Designing a minibinder against a DUF6455 domain-containing protein

The binder covers a short helix and the following loop on its target, a DUF6455 domain-containing protein from Paracoccaceae. This surface mixes leucines and a phenylalanine with small serines and charges of both signs.

Target sequence: MFEWIRRLARQDHDLATISALGERDLSDMGVSREQALNLAAMPRAIPARVQAMGRVFDLDADALQRDRAQWVNMVETCAECPHTLECRSFLSLGDFARPGAAGFCPNSAAFRGQTAAA

Starting binder sequence: SSELEKDFKEREKAFKKQVKRLDAELKAIKNPKEEEIWDLVVKHSQKLARYYRRLKKKYPGKEAKKLIKEQFDKKLAILKAVANKYLALLQ

In silico complex, binder last:
């Protein structure tokens, strides 16, 4: 869903297509018009960083995106995060990037909540 | 195991040198930028991770894996504490 929005906006550099979506289209995607426009305008690195952090908590893309509202909230939170350089350093550690050291991440509680529910 | 504890002890000398090297490299940066500080953290933490990955292969048991990860976490915190001294000067 969000990858289709990102490809459309990126390929055409034209957010007017998102603005022209009908309410039925937005409902089928599980987002508001405002959310769709914000996600389309967002750098691709931000959703990718959320997915990389989710993998630290053993959450794949399907698990992370199962709750559309929570996924959008995590992406928006990451977009405003001031710790992106610390995040990059942490993610460079591969299998040594452990949930216990992710306290800098403003989404860490959300990731833990999803892991516990699984 | 006692062999694992010997490996931990032998690493301590090299790690103390690594900490001093990181501090010296950070101190030597003229007009440091936050990205340069984190690049050095990445360099040293990856070197540390490479060492402990080798130990995980050498000692594959569940308890050894736990101890190795604990050792890594402690040393990573020290590397980050060194860098935080210089990050604080940027504010």
């Amino acid at each position: 869903m969000f990858e289709w929005i990102r490809r459309l906006a990126r390929q055409d550099h034209d957010l007017a297509t998102i603005s022209a979506l009908g309410e039925r289209d937005l409902s089928d995607m599980g987002v508001s018009r405002e959310q769709a426009l914000n996600l389309a305008a967002m750098p691709r690195a931000i959703p990718a960083r959320v997915q990389a952090m989710g993998r630290v908590f053993d959450l794949d893309a399907d698990a992370l995106q199962r709750d559309r509202a929570q996924w959008v909230n995590m992406v928006e939170t990451c977009a405003e995060c001031p710790h992106t350089l610390e995040c990059r350093s942490f993610l460079s550690l591969g299998d040594f990037a452990r949930p216990g050291a992710a306290g800098f991440c403003p989404n860490s509680a959300a990731f833990r909540g999803q892991t516990a529910a699984a | 195991s006692s062999e694992l504890e010997k490996d931990f002890k032998e690493r301590e000398k090299a790690f103390k040198k690594q900490v001093k090297r990181l501090d010296a490299e950070l101190k030597a940066i003229k007009n440091p930028k936050e990205e340069e500080i984190w690049d050095l953290v990445v360099k040293h933490s990856q070197k540390l991770a490479r060492y402990y990955r080798r130990l995980k292969k050498k000692y594959p048991g569940k308890e050894a894996k736990k101890l190795i990860k604990e050792q890594f976490d402690k040393k990573l915190a020290i590397l980050k504490a060194v860098a935080n001294k210089y990050l604080a000067l940027l504010q």

The binder's second and third helices face the target, from Leu85 on its helix to Phe96 and Arg98 in its loop. Each design makes one substitution in the baseline, the best binder so far. All structures and binding outcomes here are computed, not measured.

Would a Glu35→Gln design lose grip on the target? Yes, its predicted grip loosens greatly. Glu35, on the binder's second helix, touches target Leu85 and forms a salt bridge with target Arg88. With glutamine, no reliable binding arrangement emerges. The lost charge may matter in this starting design, but the contacts cannot establish that.

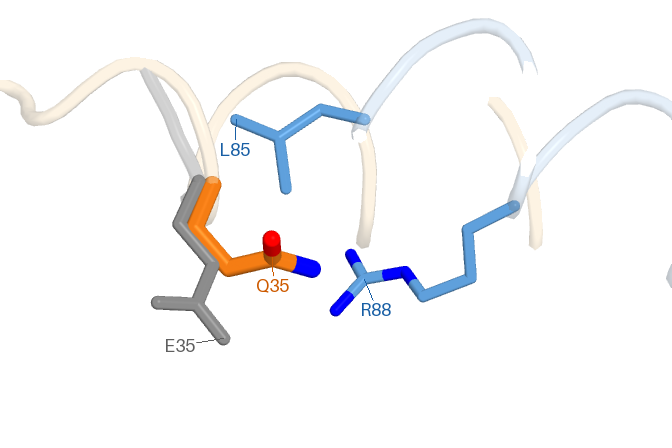
Glu35→Gln overlaid on the earlier pose, with the old side chain gray, the new one orange, and target Leu85 and Arg88 blue. The close-ups each come from a single predicted structure, whose polar contacts are dashed; some don't hold up in repeat predictions, and the text doesn't count them.

Is binding increased, decreased or unchanged by Ser45→Trp? It is predicted to decrease sharply. The small second-helix serine only grazes target Ser89 and Leu93, while tryptophan presses against both and target Phe90. The binder shifts, and its Glu35 loses target Leu85 and Arg88, suggesting that the ring is too bulky here.

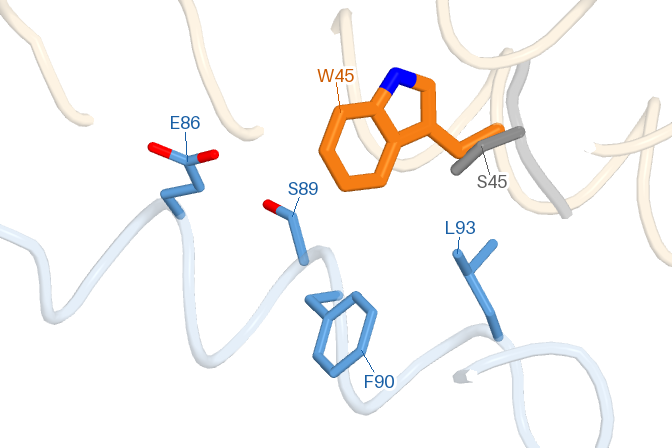
Ser45→Trp beside target Glu86, Ser89, Phe90 and Leu93.

Would you expect Arg53→Leu to destabilise the complex? Yes, the modelled complex is less stable. This second-helix arginine hydrogen-bonds to the target's Leu93 backbone, pairs with its Asp95 and lies against its Phe96. Leucine cannot make the polar contacts and only brushes Phe96, which binder Ile68 also loses. Arginine's reach and polar tip probably both count.

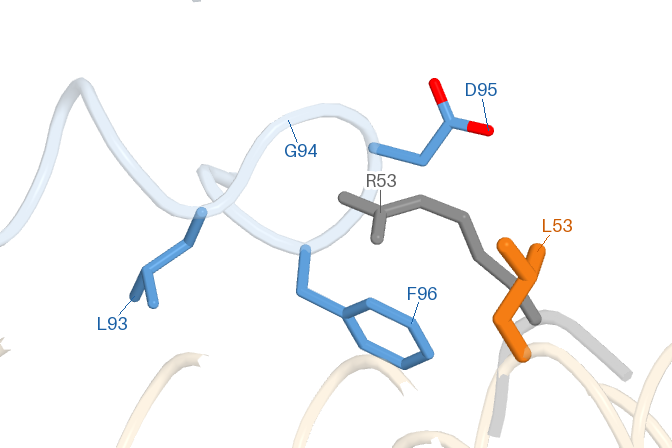
Arg53→Leu beside target Leu93, Gly94, Asp95 and Phe96.

If the baseline acquires Glu34→Met, which way does binding move? Far downward, the prediction says. Glu34 rests against target Leu85 from the binder's second helix. Methionine might seem a natural partner for leucine, yet this design cannot be placed confidently on the target. The original contact does not explain why.

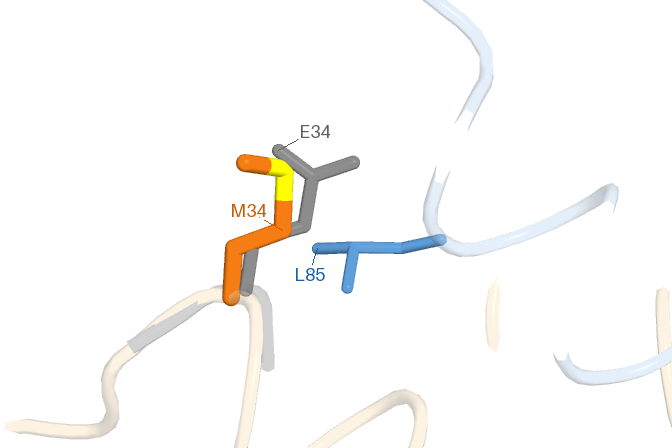
Glu34→Met overlaid on the earlier pose, near target Leu85.

Is Lys56→Glu deleterious to binding? Yes, it is predicted to be severely so. The second-helix lysine forms a salt bridge with target Asp95 and touches target Phe96. With glutamate, the binder finds no dependable position, plausibly because one negative charge would now face another.

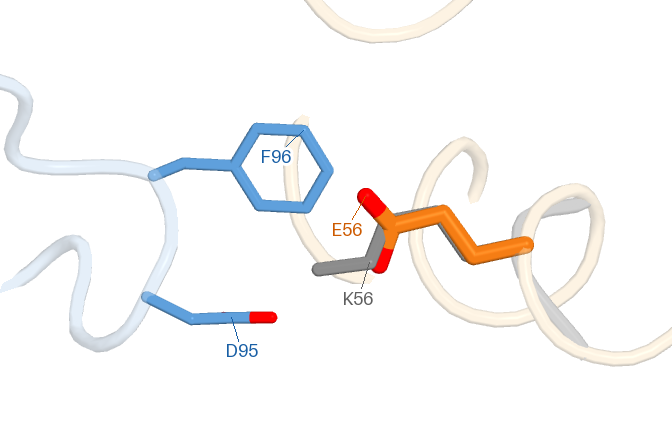
Lys56→Glu overlaid on the earlier pose, near target Asp95 and Phe96.

Does Gln46→Tyr push affinity up or down? Predicted affinity goes a long way down. The second-helix glutamine sits against target Ser92 and hydrogen-bonds to its backbone. Tyrosine leaves the binding arrangement uncertain, perhaps because a rigid ring cannot fit where the flexible amide does.

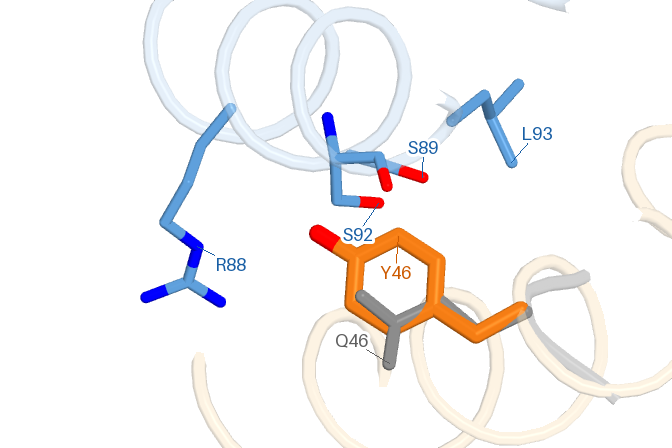
Gln46→Tyr overlaid on the earlier pose, near target Arg88, Ser89, Ser92 and Leu93.

Would Lys69→Phe loosen the binder's grip? No, its predicted grip tightens, and this design becomes the baseline. The third-helix lysine touches target Arg98 and hydrogen-bonds to it through the binder backbone, but also brings like charges together. Phenylalanine loses that bond and lies against target Phe96 and Arg98. Relief of repulsion and added ring contact probably explain the gain.

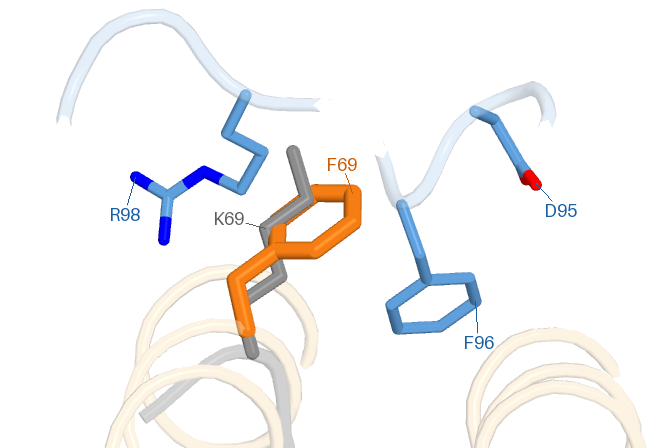
Lys69→Phe beside target Asp95, Phe96 and Arg98.

How should the effect of Lys56→Gln be classified? Computed binding is about unchanged, so the baseline keeps lysine. Glutamine gives up the salt bridge to target Asp95 and touches target Phe96 instead. The bridge appears dispensable here, which suggests that glutamate's earlier cost involves more than losing it.

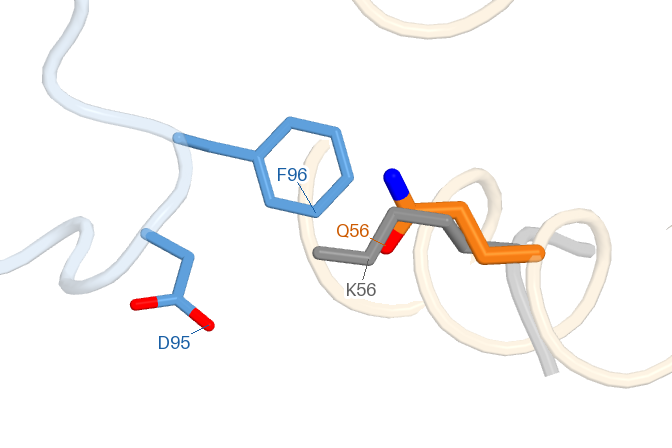
Lys56→Gln beside target Asp95 and Phe96.

Should Val42→Met be expected to destabilise the complex? No, it is predicted to stabilise it, and it joins Phe69 in the baseline. From the second helix, valine touches target Ser89, while methionine also reaches target Ser92. Binder Asp73 gains close contact with target Arg98, although binder Trp38 leaves Ser89 and binder Gln46 loses its bond to the Ser92 backbone. The longer, flexible chain seems to cover these small serines better.

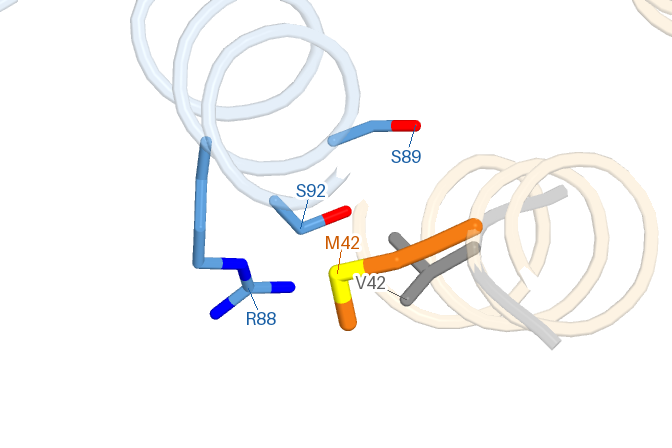
Val42→Met beside target Arg88, Ser89 and Ser92.

Suppose the baseline takes on Trp38→Lys: where does binding go? Steeply downward, by prediction. The second-helix tryptophan covers target Leu85 and Glu86, whereas lysine scarcely reaches Glu86. Binder Asp73 gains a salt bridge to target Arg98, but binder Glu34, Glu35 and Met42 lose their links to target Leu85, Arg88 and Ser92, respectively. The broad ring probably helps seat this whole stretch.

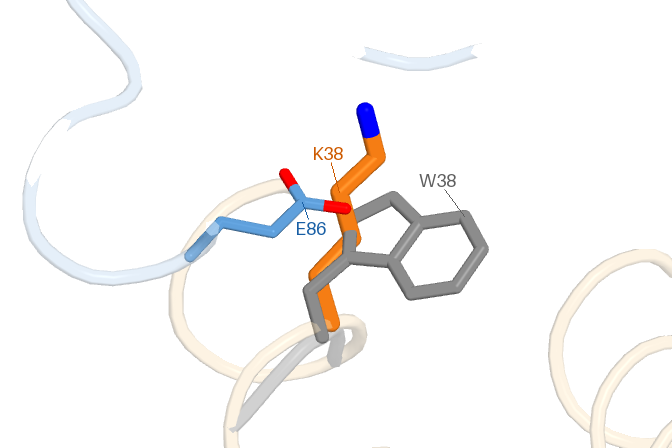
Trp38→Lys near target Glu86, with the old binder overlaid on the new pose.

Is Glu35→Gln deleterious in the present baseline? No, it is predicted to be roughly neutral, and glutamate stays. Glutamine keeps the contact with target Leu85 but drops the salt bridge to target Arg88. The same substitution costs the starting design dearly, so binder Phe69 and Met42 may together make the interface less reliant on this bridge.

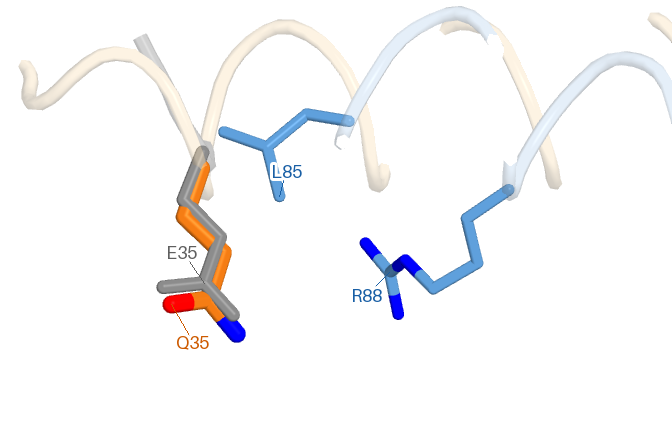
Glu35→Gln beside target Leu85 and Arg88.

Does Leu89→Lys raise or lower affinity? Neither, as computed, and it is not kept. At this third-helix position, neither leucine nor lysine makes lasting contact with the target, which likely explains the indifference. Binder Asp73 slips away from target Arg98 without evident cost.

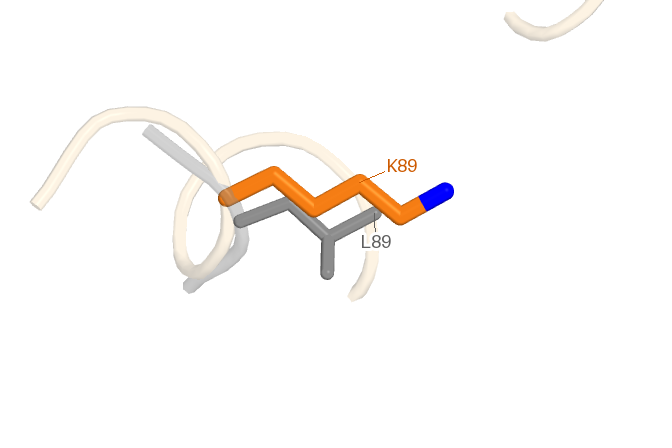
Leu89→Lys on the binder, with no target residue close enough to draw.

Would a Glu34→Asp design lose grip? No, its modelled grip stays about the same, and the baseline stands. The shorter acid still touches target Leu85, though binder Asp73 loses its contact with target Arg98. Keeping the charge may be why aspartate fares better than methionine, but the two are tested on different baselines.

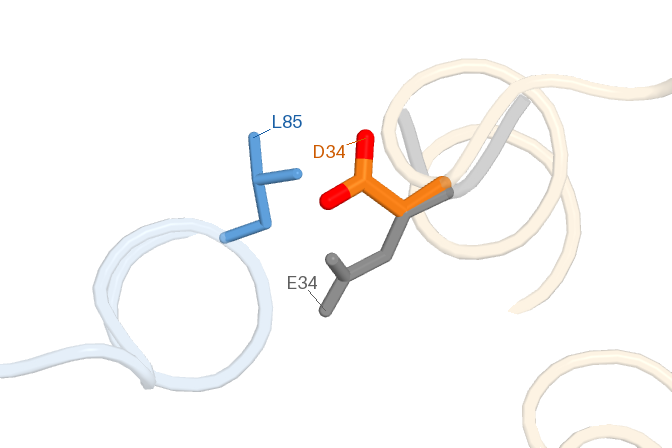
Glu34→Asp beside target Leu85.

Does Phe69→His leave binding increased, decreased or unchanged? Essentially unchanged in the prediction, so phenylalanine remains. Histidine likewise lies against target Phe96 and Arg98, while binder Lys56 gains contact with the former and binder Asp73 loses the latter. A largely uncharged ring, in place of the original lysine, seems to be what suits this spot.

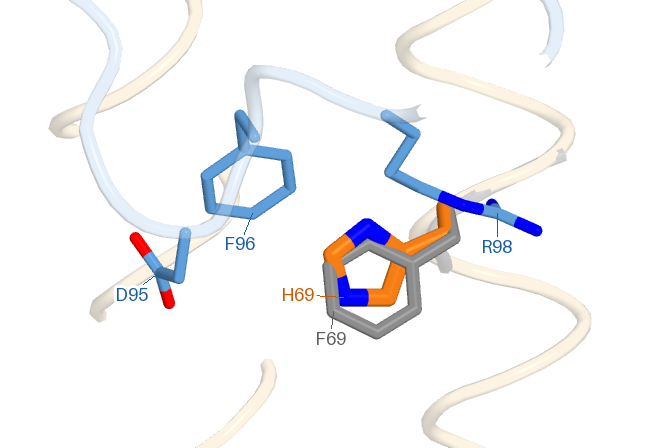
Phe69→His beside target Asp95, Phe96 and Arg98.

Would you expect Phe72→Leu to make the complex less stable? Yes, predicted stability falls. The third-helix phenylalanine spans target Leu93 and Phe96, but leucine reaches only Phe96. Binder Trp38 and Met42 pick up target Ser89 and Arg88, respectively, while binder Asp73 loses target Arg98. Those gains apparently cannot replace full coverage of the hydrophobic patch.

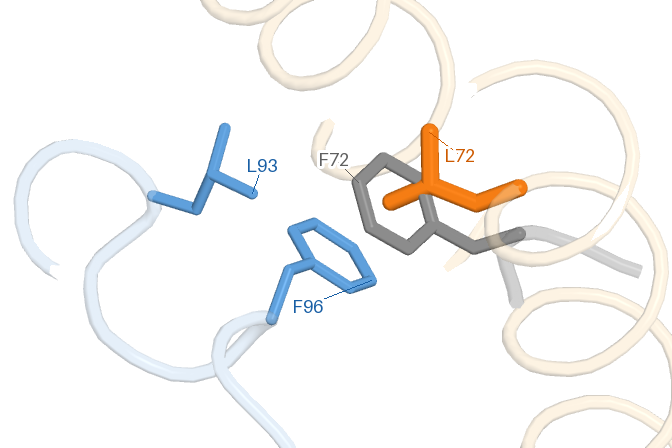
Phe72→Leu beside target Leu93 and Phe96.

If the baseline acquires Lys80→Asn, which direction does binding take? It is predicted to stay flat, and lysine is retained. The third-helix salt bridge to target Glu86 disappears, and asparagine finds no lasting partner. Binder Met42 gains target Arg88 as binder Asp73 loses target Arg98. The bridge may add little because water competes for both charges.

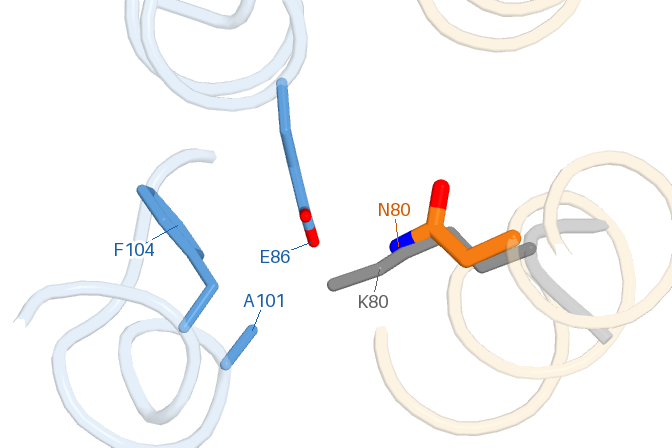
Lys80→Asn beside target Glu86, Ala101 and Phe104.

Is Lys56→Leu harmful to binding? No, its computed effect is about neutral, and it is not adopted. Like glutamine, leucine trades the bridge to target Asp95 for contact with target Phe96, and here binder Asp73 also parts from target Arg98. The position seems to accept uncharged side chains, whether polar or greasy.

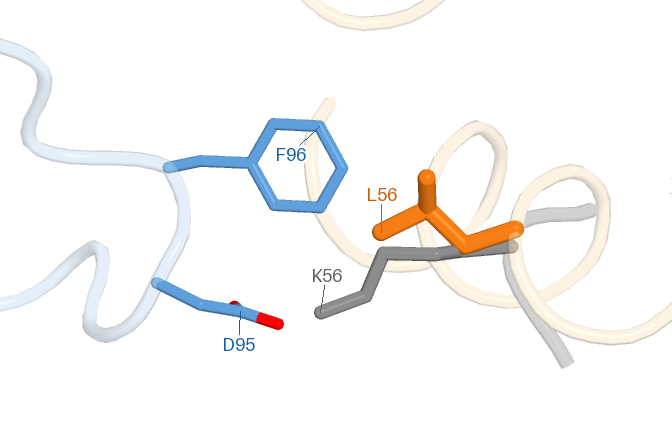
Lys56→Leu beside target Asp95 and Phe96.

Would you say Trp38→His pushes affinity up or down? Down, according to the prediction, so tryptophan stays. Histidine still touches target Leu85 and Glu86, and binder Asp73 exchanges close contact with target Arg98 for a salt bridge. The smaller ring probably buries less surface than tryptophan but more than lysine, which would fit its milder cost compared with lysine.

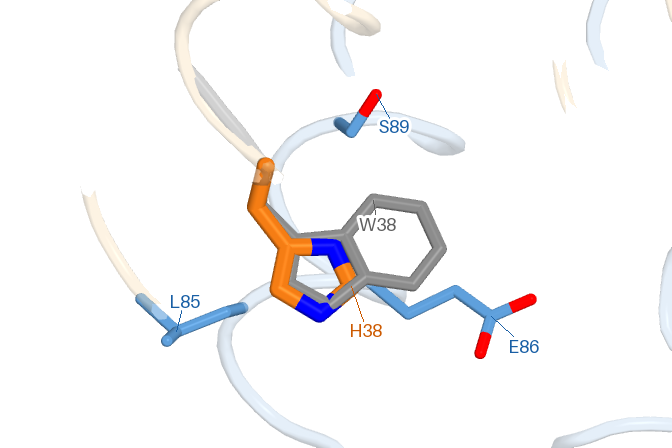
Trp38→His beside target Leu85, Glu86 and Ser89.

The best design overall carries Val42→Met + Lys69→Phe. It is predicted to bind far better than the starting binder, and its interface is modelled with confidence.

Final binder sequence: SSELEKDFKEREKAFKKQVKRLDAELKAIKNPKEEEIWDLVMKHSQKLARYYRRLKKKYPGKEAKKLIFEQFDKKLAILKAVANKYLALLQ

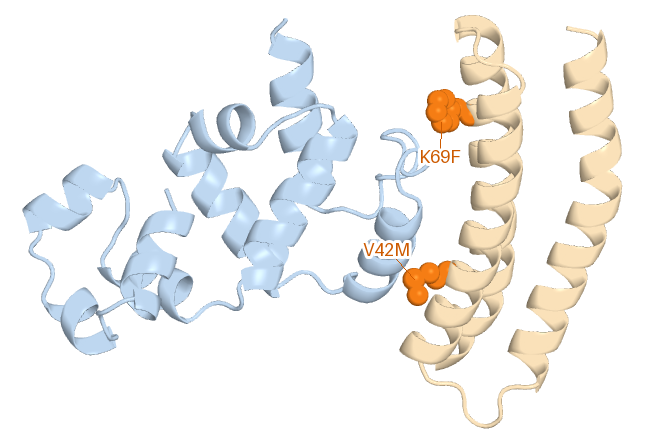
The final complex, with the target pale blue, the binder pale orange, and binder Met42 and Phe69 as orange spheres.

What, then, does this target want from a binder? The predictions favor broad rings over its hydrophobic patches: Trp38 on target Leu85, and Phe72 across target Leu93 and Phe96. They also favor a neutral ring at binder position 69 beside target Phe96 and Arg98, and a flexible methionine at position 42 over the target's serines. Among polar contacts, they favor keeping binder Arg53 against the target loop and binder Gln46 against target Ser92.

The salt bridges from binder positions 35, 56 and 80 each appear dispensable in an improved baseline, although the starting design is sensitive at 35. The predictions argue against bulky rings at binder positions 45 and 46, a negative charge at 56 facing target Asp95, methionine in place of the acid at 34, and smaller side chains at 38, 53 and 72.